The surface this binder covers on its target, a bacterial MIP18 family-like domain-containing protein, combines helices rich in acidic side chains with loops that expose tyrosine, proline and methionine. The binder is a 78-residue miniprotein that lays two helices across it.

Target sequence: MSDEAHTGDGPVEGTPLIKPSSTGHPLHEAVVEACRTVYDPEIPVNIYDLGLVYTIEISDDNAVRVIMTLTAPGCPVAGDMPGWVADAIEPLPGVKQVDVDLTWNPPWGMEMMSDEARLELGFM

Starting binder: SLQRLLKRKLKLKKILRKKYFKARAEFNRKFRARKAAPGPPDEAEVARDVAENIAVHREYRGILRAIVALIKRIEALQ

The two are predicted to dock like this:
Amino acid sequence: MSDEAHTGDGPVEGTPLIKPSSTGHPLHEAVVEACRTVYDPEIPVNIYDLGLVYTIEISDDNAVRVIMTLTAPGCPVAGDMPGWVADAIEPLPGVKQVDVDLTWNPPWGMEMMSDEARLELGFM
Amino acid sequence: SLQRLLKRKLKLKKILRKKYFKARAEFNRKFRARKAAPGPPDEAEVARDVAENIAVHREYRGILRAIVALIKRIEALQ
């Protein structure tokens, strides 16, 4: 499976972005790094390396939208995670607005983790 | 030897992980304090704190990436 339409990669082993915005926006790298500071409450790995962040969109007006999922539907503390992501991004210089939305499609699976996440969890 | 190098990097990973989680905890404490404080935040101080938090995370991620690459190299020799 490849979520980069114009450059063929091998099988997806890492963190797919389903509908990535242009990666050329000046804030993109900072937003990704902010997501990497947010940890899942049950799995001791940041949510970006877990593959929970599906889409990052940043408008020309520096409004940030993140579409993400959770490791399991119905986790009682997981409903707080969109707020944690927003809290991590909002302080970035230049960010005007942050919206974080949950999706359940596609369902998350362990194949979406980066190799770094796999290392942290002992799968390497 | 590659195995000895891996052992050394795993020791460094442990040190950097502790440093990163400490820095993250301090960043979160400052963030909550600023959110509770009256008035607008000092934008320069916020930017500095965000940059420092990200830098520590990048350092930790760097060792993770190096270890992943080394493990893959060792596996390719087997």

The structures and binding outcomes here are all computed, with no affinity measurement behind them. Each candidate mutates the parent, meaning the best binder so far, and is compared with it.

The first candidate carries R24V, replacing a helix 1 arginine that hydrogen-bonds to the backbone of target T37 and rests against target Y39. Predicted binding is essentially unchanged, so the parent stays. Valine makes no lasting target contact, and binder R65 loses its salt bridge to target E116, suggesting that these interactions are dispensable here.

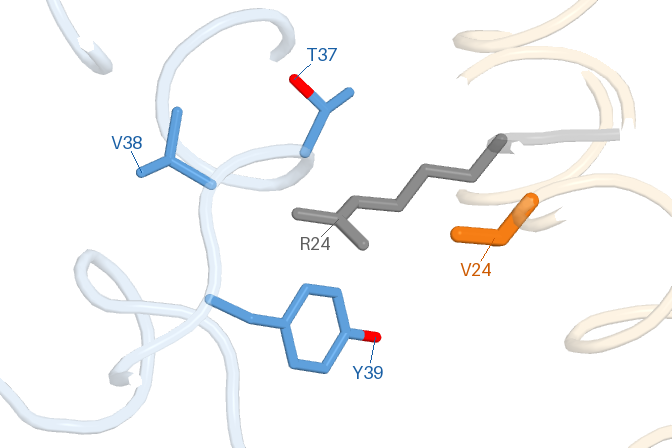
R24V near target T37, V38 and Y39, with the old side chain gray, the new one orange and target residues blue. Here and below, any dashes link polar atoms that lie close in one sampled model; the text goes by what most predictions agree on, which may be fewer bonds.

R61N+R65K changes two helix 2 arginines. R61 lies against target R36 despite their shared positive charge, while R65 forms a salt bridge with target E116. By the model, this candidate is less likely to bind, and it is dropped. N61 only grazes target R36, N46 and D49, and K65 still touches target E116 but sits near the positive R36. Binder I54 and L64 also lose contact with target E33 and E120, respectively. Looser packing may be responsible, though this pair alone cannot show which mutation matters.

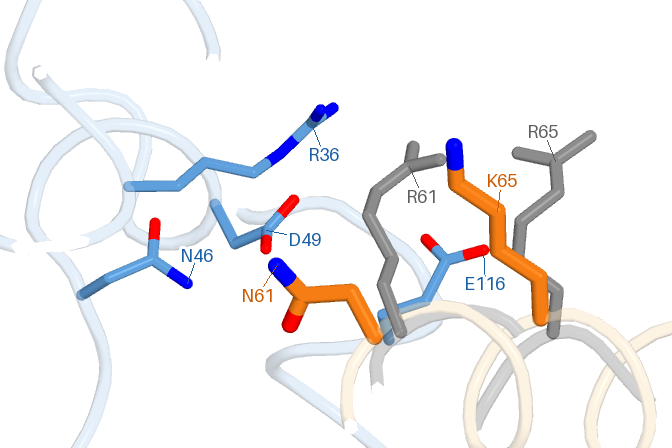
R61N+R65K with target R36, N46, D49 and E116.

K13N+K35Y replaces two helix 1 lysines that form salt bridges with target E120 and D87, respectively. Predicted binding is sharply reduced, and the parent stands. The model cannot place this binder reliably. Losing positive charge against an acidic surface is one possible cause, and a poor fit of either new side chain is another.

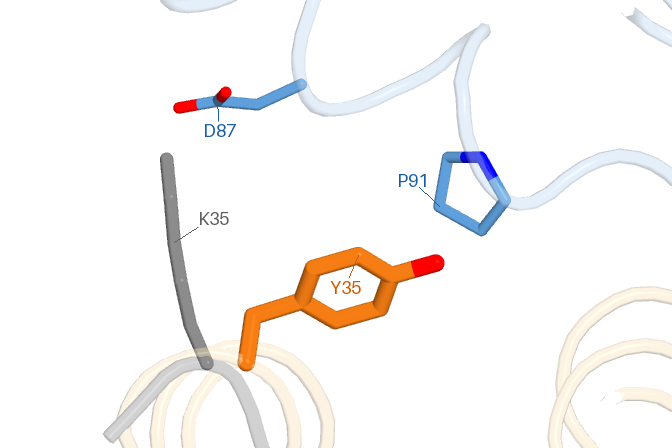
K35Y near target D87 and P91, with the candidate laid onto the parent's pose.

K13A changes just one of those lysines, the partner of target E120. Predicted binding improves, and this becomes the parent. Alanine has no stable target contact, but binder R61 gains salt bridges to target D49 and E116. Meanwhile, binder R65 loses its bridge to E116, and binder R58 stops packing against target E33. The gain may come from this rearrangement or from alanine's preference for helices. Losing the K13 bridge is therefore unlikely to explain the previous candidate by itself, which points to K35Y or to asparagine, a poor helix former.

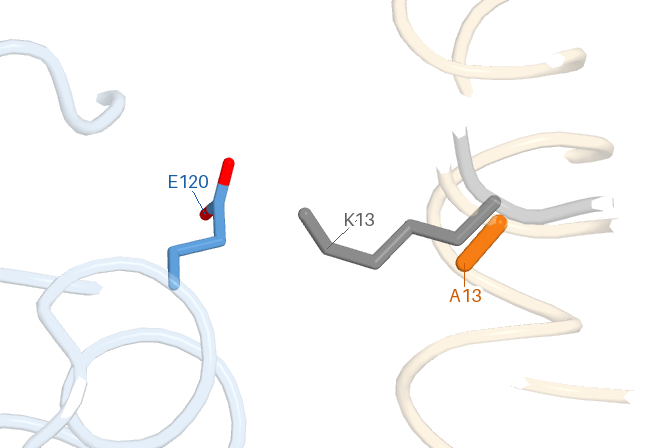
K13A beside target E120.

V56A trims a helix 2 valine that has no regular contact with the target. The model finds this candidate far more likely to bind, and the mutation joins K13A in the parent. Alanine does not engage the target either, and binder R61 loses its bridge to target E116, so the contacts do not explain the gain. Alanine suits helices better than beta-branched valine and may stabilize the binder's own fold.

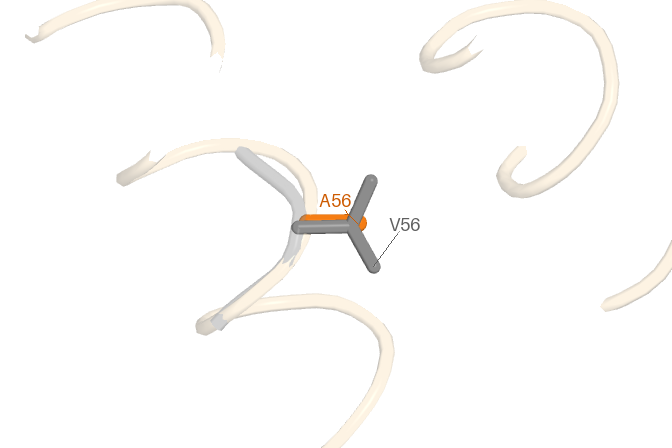
V56A, with no target residue close enough to be drawn.

V50S puts a small polar residue where a helix 2 valine leans on target P91. Predicted binding holds level, and the mutation is not kept. Serine still touches P91, while binder N53 settles against target T37 and binder R61 pairs with target E116 again. This contact apparently does not require valine.

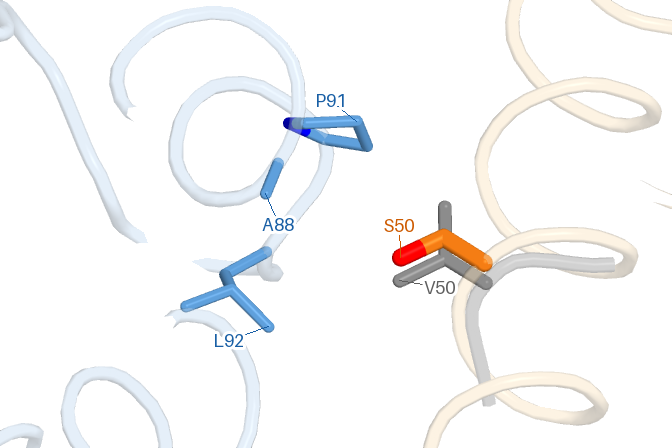
V50S with target A88, P91 and L92.

In F31V+N53F, the helix 1 phenylalanine being replaced lies against target D87, and the helix 2 asparagine just brushes target T37. The candidate is much less likely to bind, by the model, and is discarded. No dependable bound arrangement emerges. Removing one ring may leave a gap, and adding the other may crowd the interface, but the effects cannot be separated.

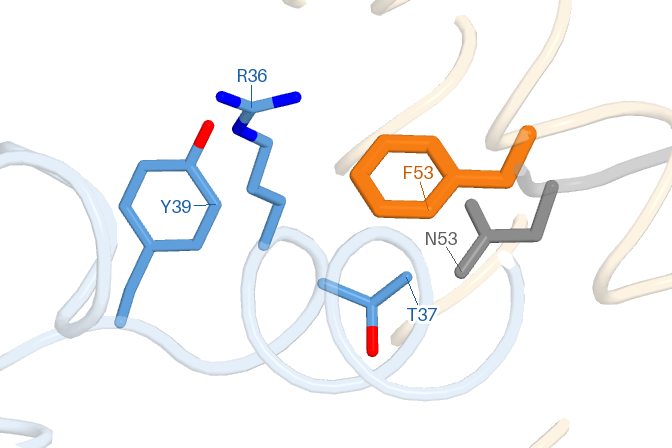
N53F near target R36, T37 and Y39.

N53Q+I54V lengthens that asparagine beside target T37 and shortens its neighbor, which in this parent contacts target E33 and A34. Predicted binding falls steeply, so the parent remains. Again the binder's placement is uncertain. Both candidates that enlarge binder N53 fare badly, hinting at limited room there, although each carries a second mutation that could be responsible.

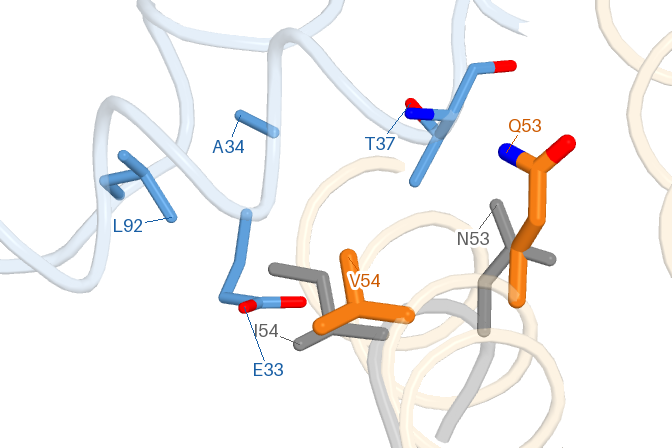
N53Q+I54V with target E33, A34, T37 and L92.

R17W exchanges a helix 1 arginine, salt-bridged to target E120, for a large aromatic residue. Predicted binding is reduced, and arginine stays. Tryptophan lies against target Y39, while binder F21 loses its contact with that ring and binder R24 loses its hydrogen bond to target T37. Binder R61 regains target E116, but the tryptophan seems to sacrifice a charge pair while disturbing its neighbors.

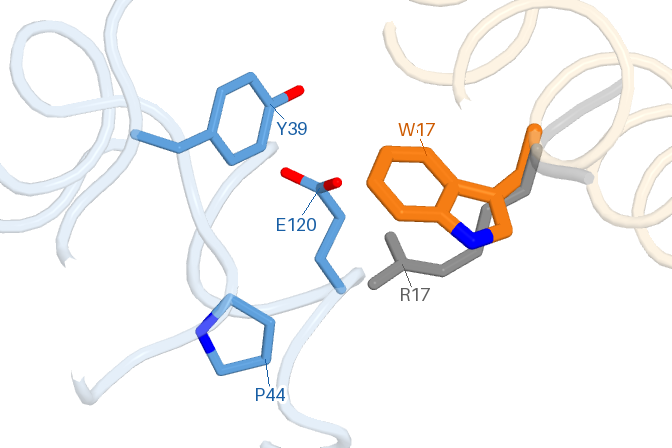
R17W among target Y39, P44 and E120.

L10S replaces a helix 1 leucine with no persistent target contact. The model rates binding about as likely as before, and the parent is retained. Serine also stays off the target, which probably explains the tolerance. The bridge from binder R61 to target E116 reappears without evident benefit.

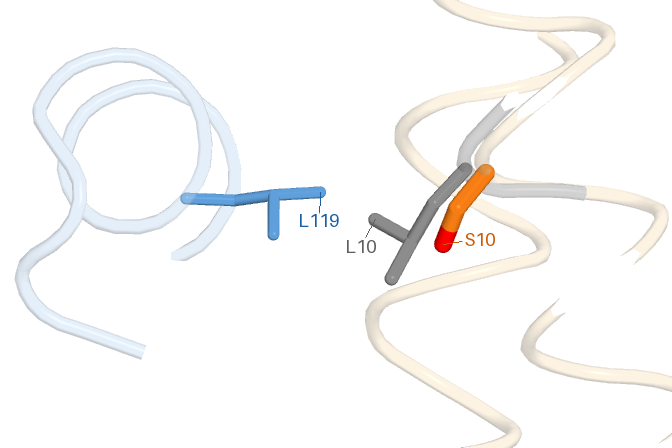
L10S near target L119.

R65K now comes alone, at an arginine that rests against target E116. Predicted binding hardly moves, and the mutation is left behind. Lysine keeps the contact and the charge, and binder R61 again bridges to E116. This makes R61N the likelier cause of the decline with R61N+R65K, though the parent has since changed.

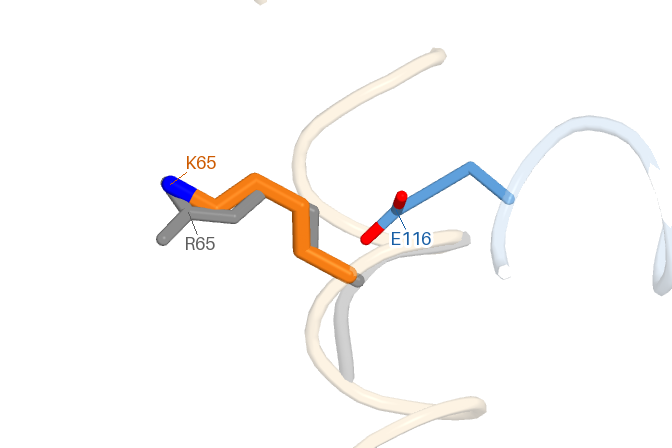
R65K beside target E116.

R24K revisits the arginine that touches the target's T37 backbone and Y39 ring. There is no appreciable change in predicted binding, so the parent stays. Lysine preserves both interactions, binder H57 gains a hydrogen bond to the backbone of target R36, and binder R61 pairs with target E116. Since valine is also tolerated in the starting binder, position 24 appears permissive.

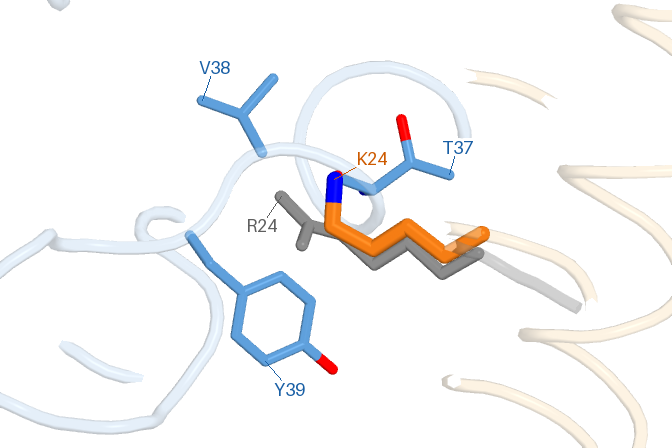
R24K with target T37, V38 and Y39.

Y20M+I54H alters both helices, at a tyrosine touching target Y39 and an isoleucine touching target E33 and A34. By the model, this candidate is more likely to bind, and both mutations enter the parent. The new side chains keep those partners. Binder R17 adds a hydrogen bond to the backbone of target P44, binder F31 reaches target P91, and binder H57 shifts from target R36 to T37. The binder may sit better overall, but neither mutation can be credited alone.

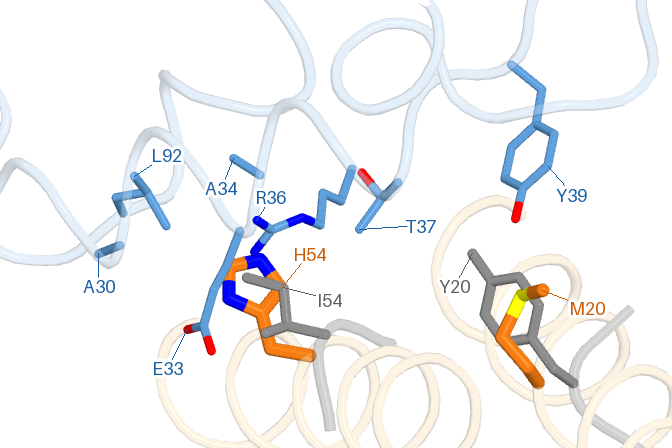
Y20M+I54H with target residues including E33, A34, T37 and Y39.

R17A+R58M removes two arginines. R17 engages the target's P44 backbone and E120, and R58, on helix 2, forms a salt bridge with target E33. Predicted binding is greatly reduced, and neither mutation is kept. The model finds no convincing placement, plausibly because two charge anchors are gone. That agrees with R17W, although the share due to R58M is unknown.

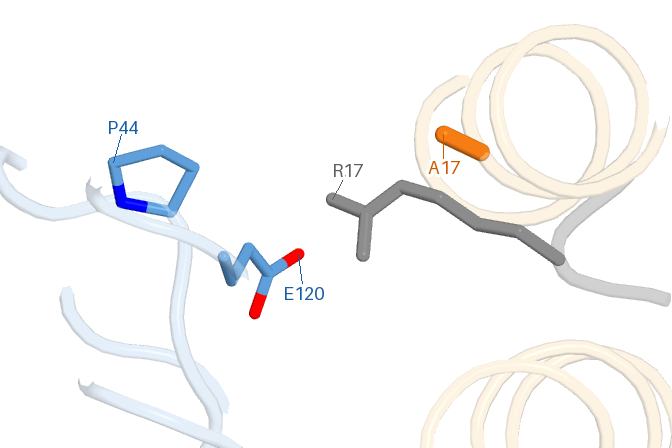
R17A near target P44 and E120.

F27Y adds a hydroxyl to a helix 1 ring that only skims target P91. Predicted binding is much the same, leaving the parent in place. Tyrosine remains just as peripheral, while binder F31 and V50 lose their packing against P91. The fit around this proline seems to have some slack.

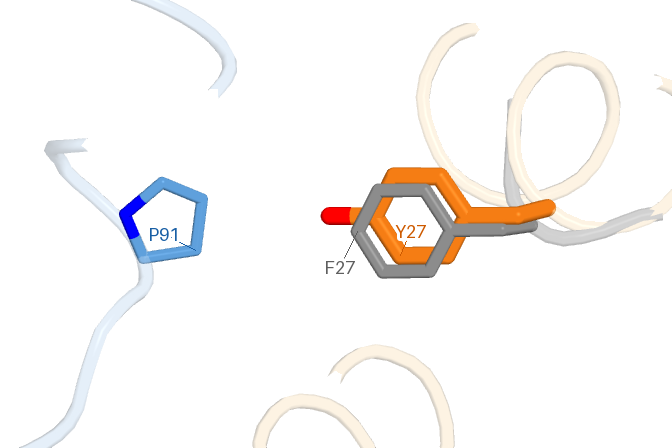
F27Y beside target P91.

H54F replaces the histidine lying against target E33 and A34. The model finds binding about equally likely, and histidine stays. Phenylalanine keeps both partners and also reaches target A30, T37 and L92. The site appears to accept either ring, and broader contact brings no clear predicted advantage.

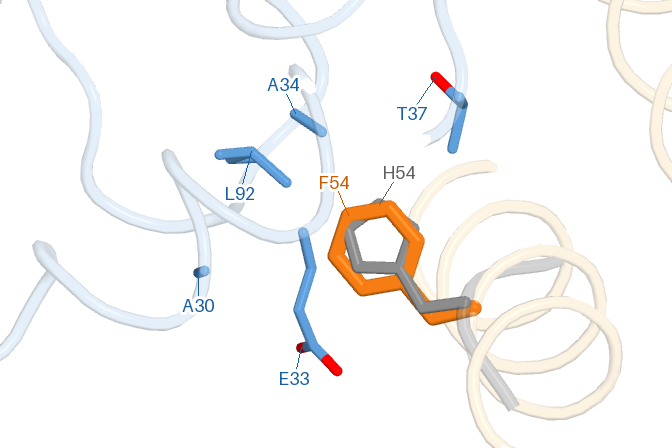
H54F with target A30, E33, A34, T37 and L92.

The best design overall carries K13A+Y20M+I54H+V56A and is, by the model, far more likely to bind than the starting binder, with a confidently predicted interface.

Final sequence: SLQRLLKRKLKLAKILRKKMFKARAEFNRKFRARKAAPGPPDEAEVARDVAENHAAHREYRGILRAIVALIKRIEALQ

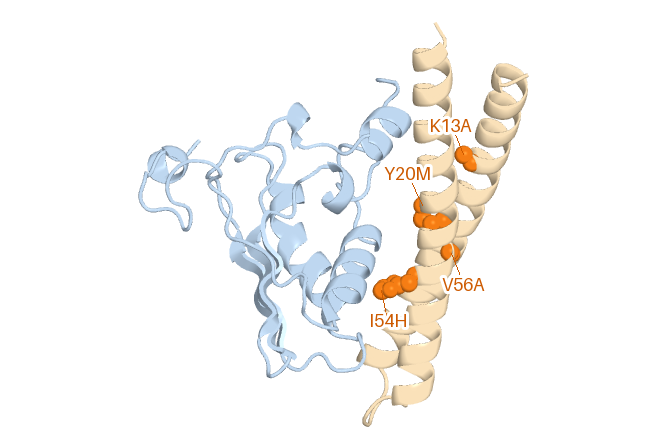
The final complex, with the target pale blue, the binder pale orange and side chains that differ from the start as orange spheres.

For this target, the predictions favor positive side chains facing selected acids: binder R17 at target E120, R58 at target E33 and K72 at target D115. R17 has the best support, while K72 is untested. Binder R61 also seems worth keeping, despite lying beside target R36.

Nonpolar and aromatic side chains carry much of the remaining modelled interface. Binder M20 and F21 meet target Y39, binder F31, V46 and V50 surround target P91, and histidine or phenylalanine at binder position 54 covers target E33 and A34. Binder Y60, L64, I67, V68 and I71, all unvaried here, line the target stretch from D115 to M124.

The predictions also favor alanine at binder positions 13 and 56, where it makes no lasting target contact, and allow some freedom at 10, 24, 27, 50 and 65. They argue against replacing binder R17 and, on evidence from paired mutations only, against enlarging N53, shrinking F31 or removing the charge of K35, R58 or R61.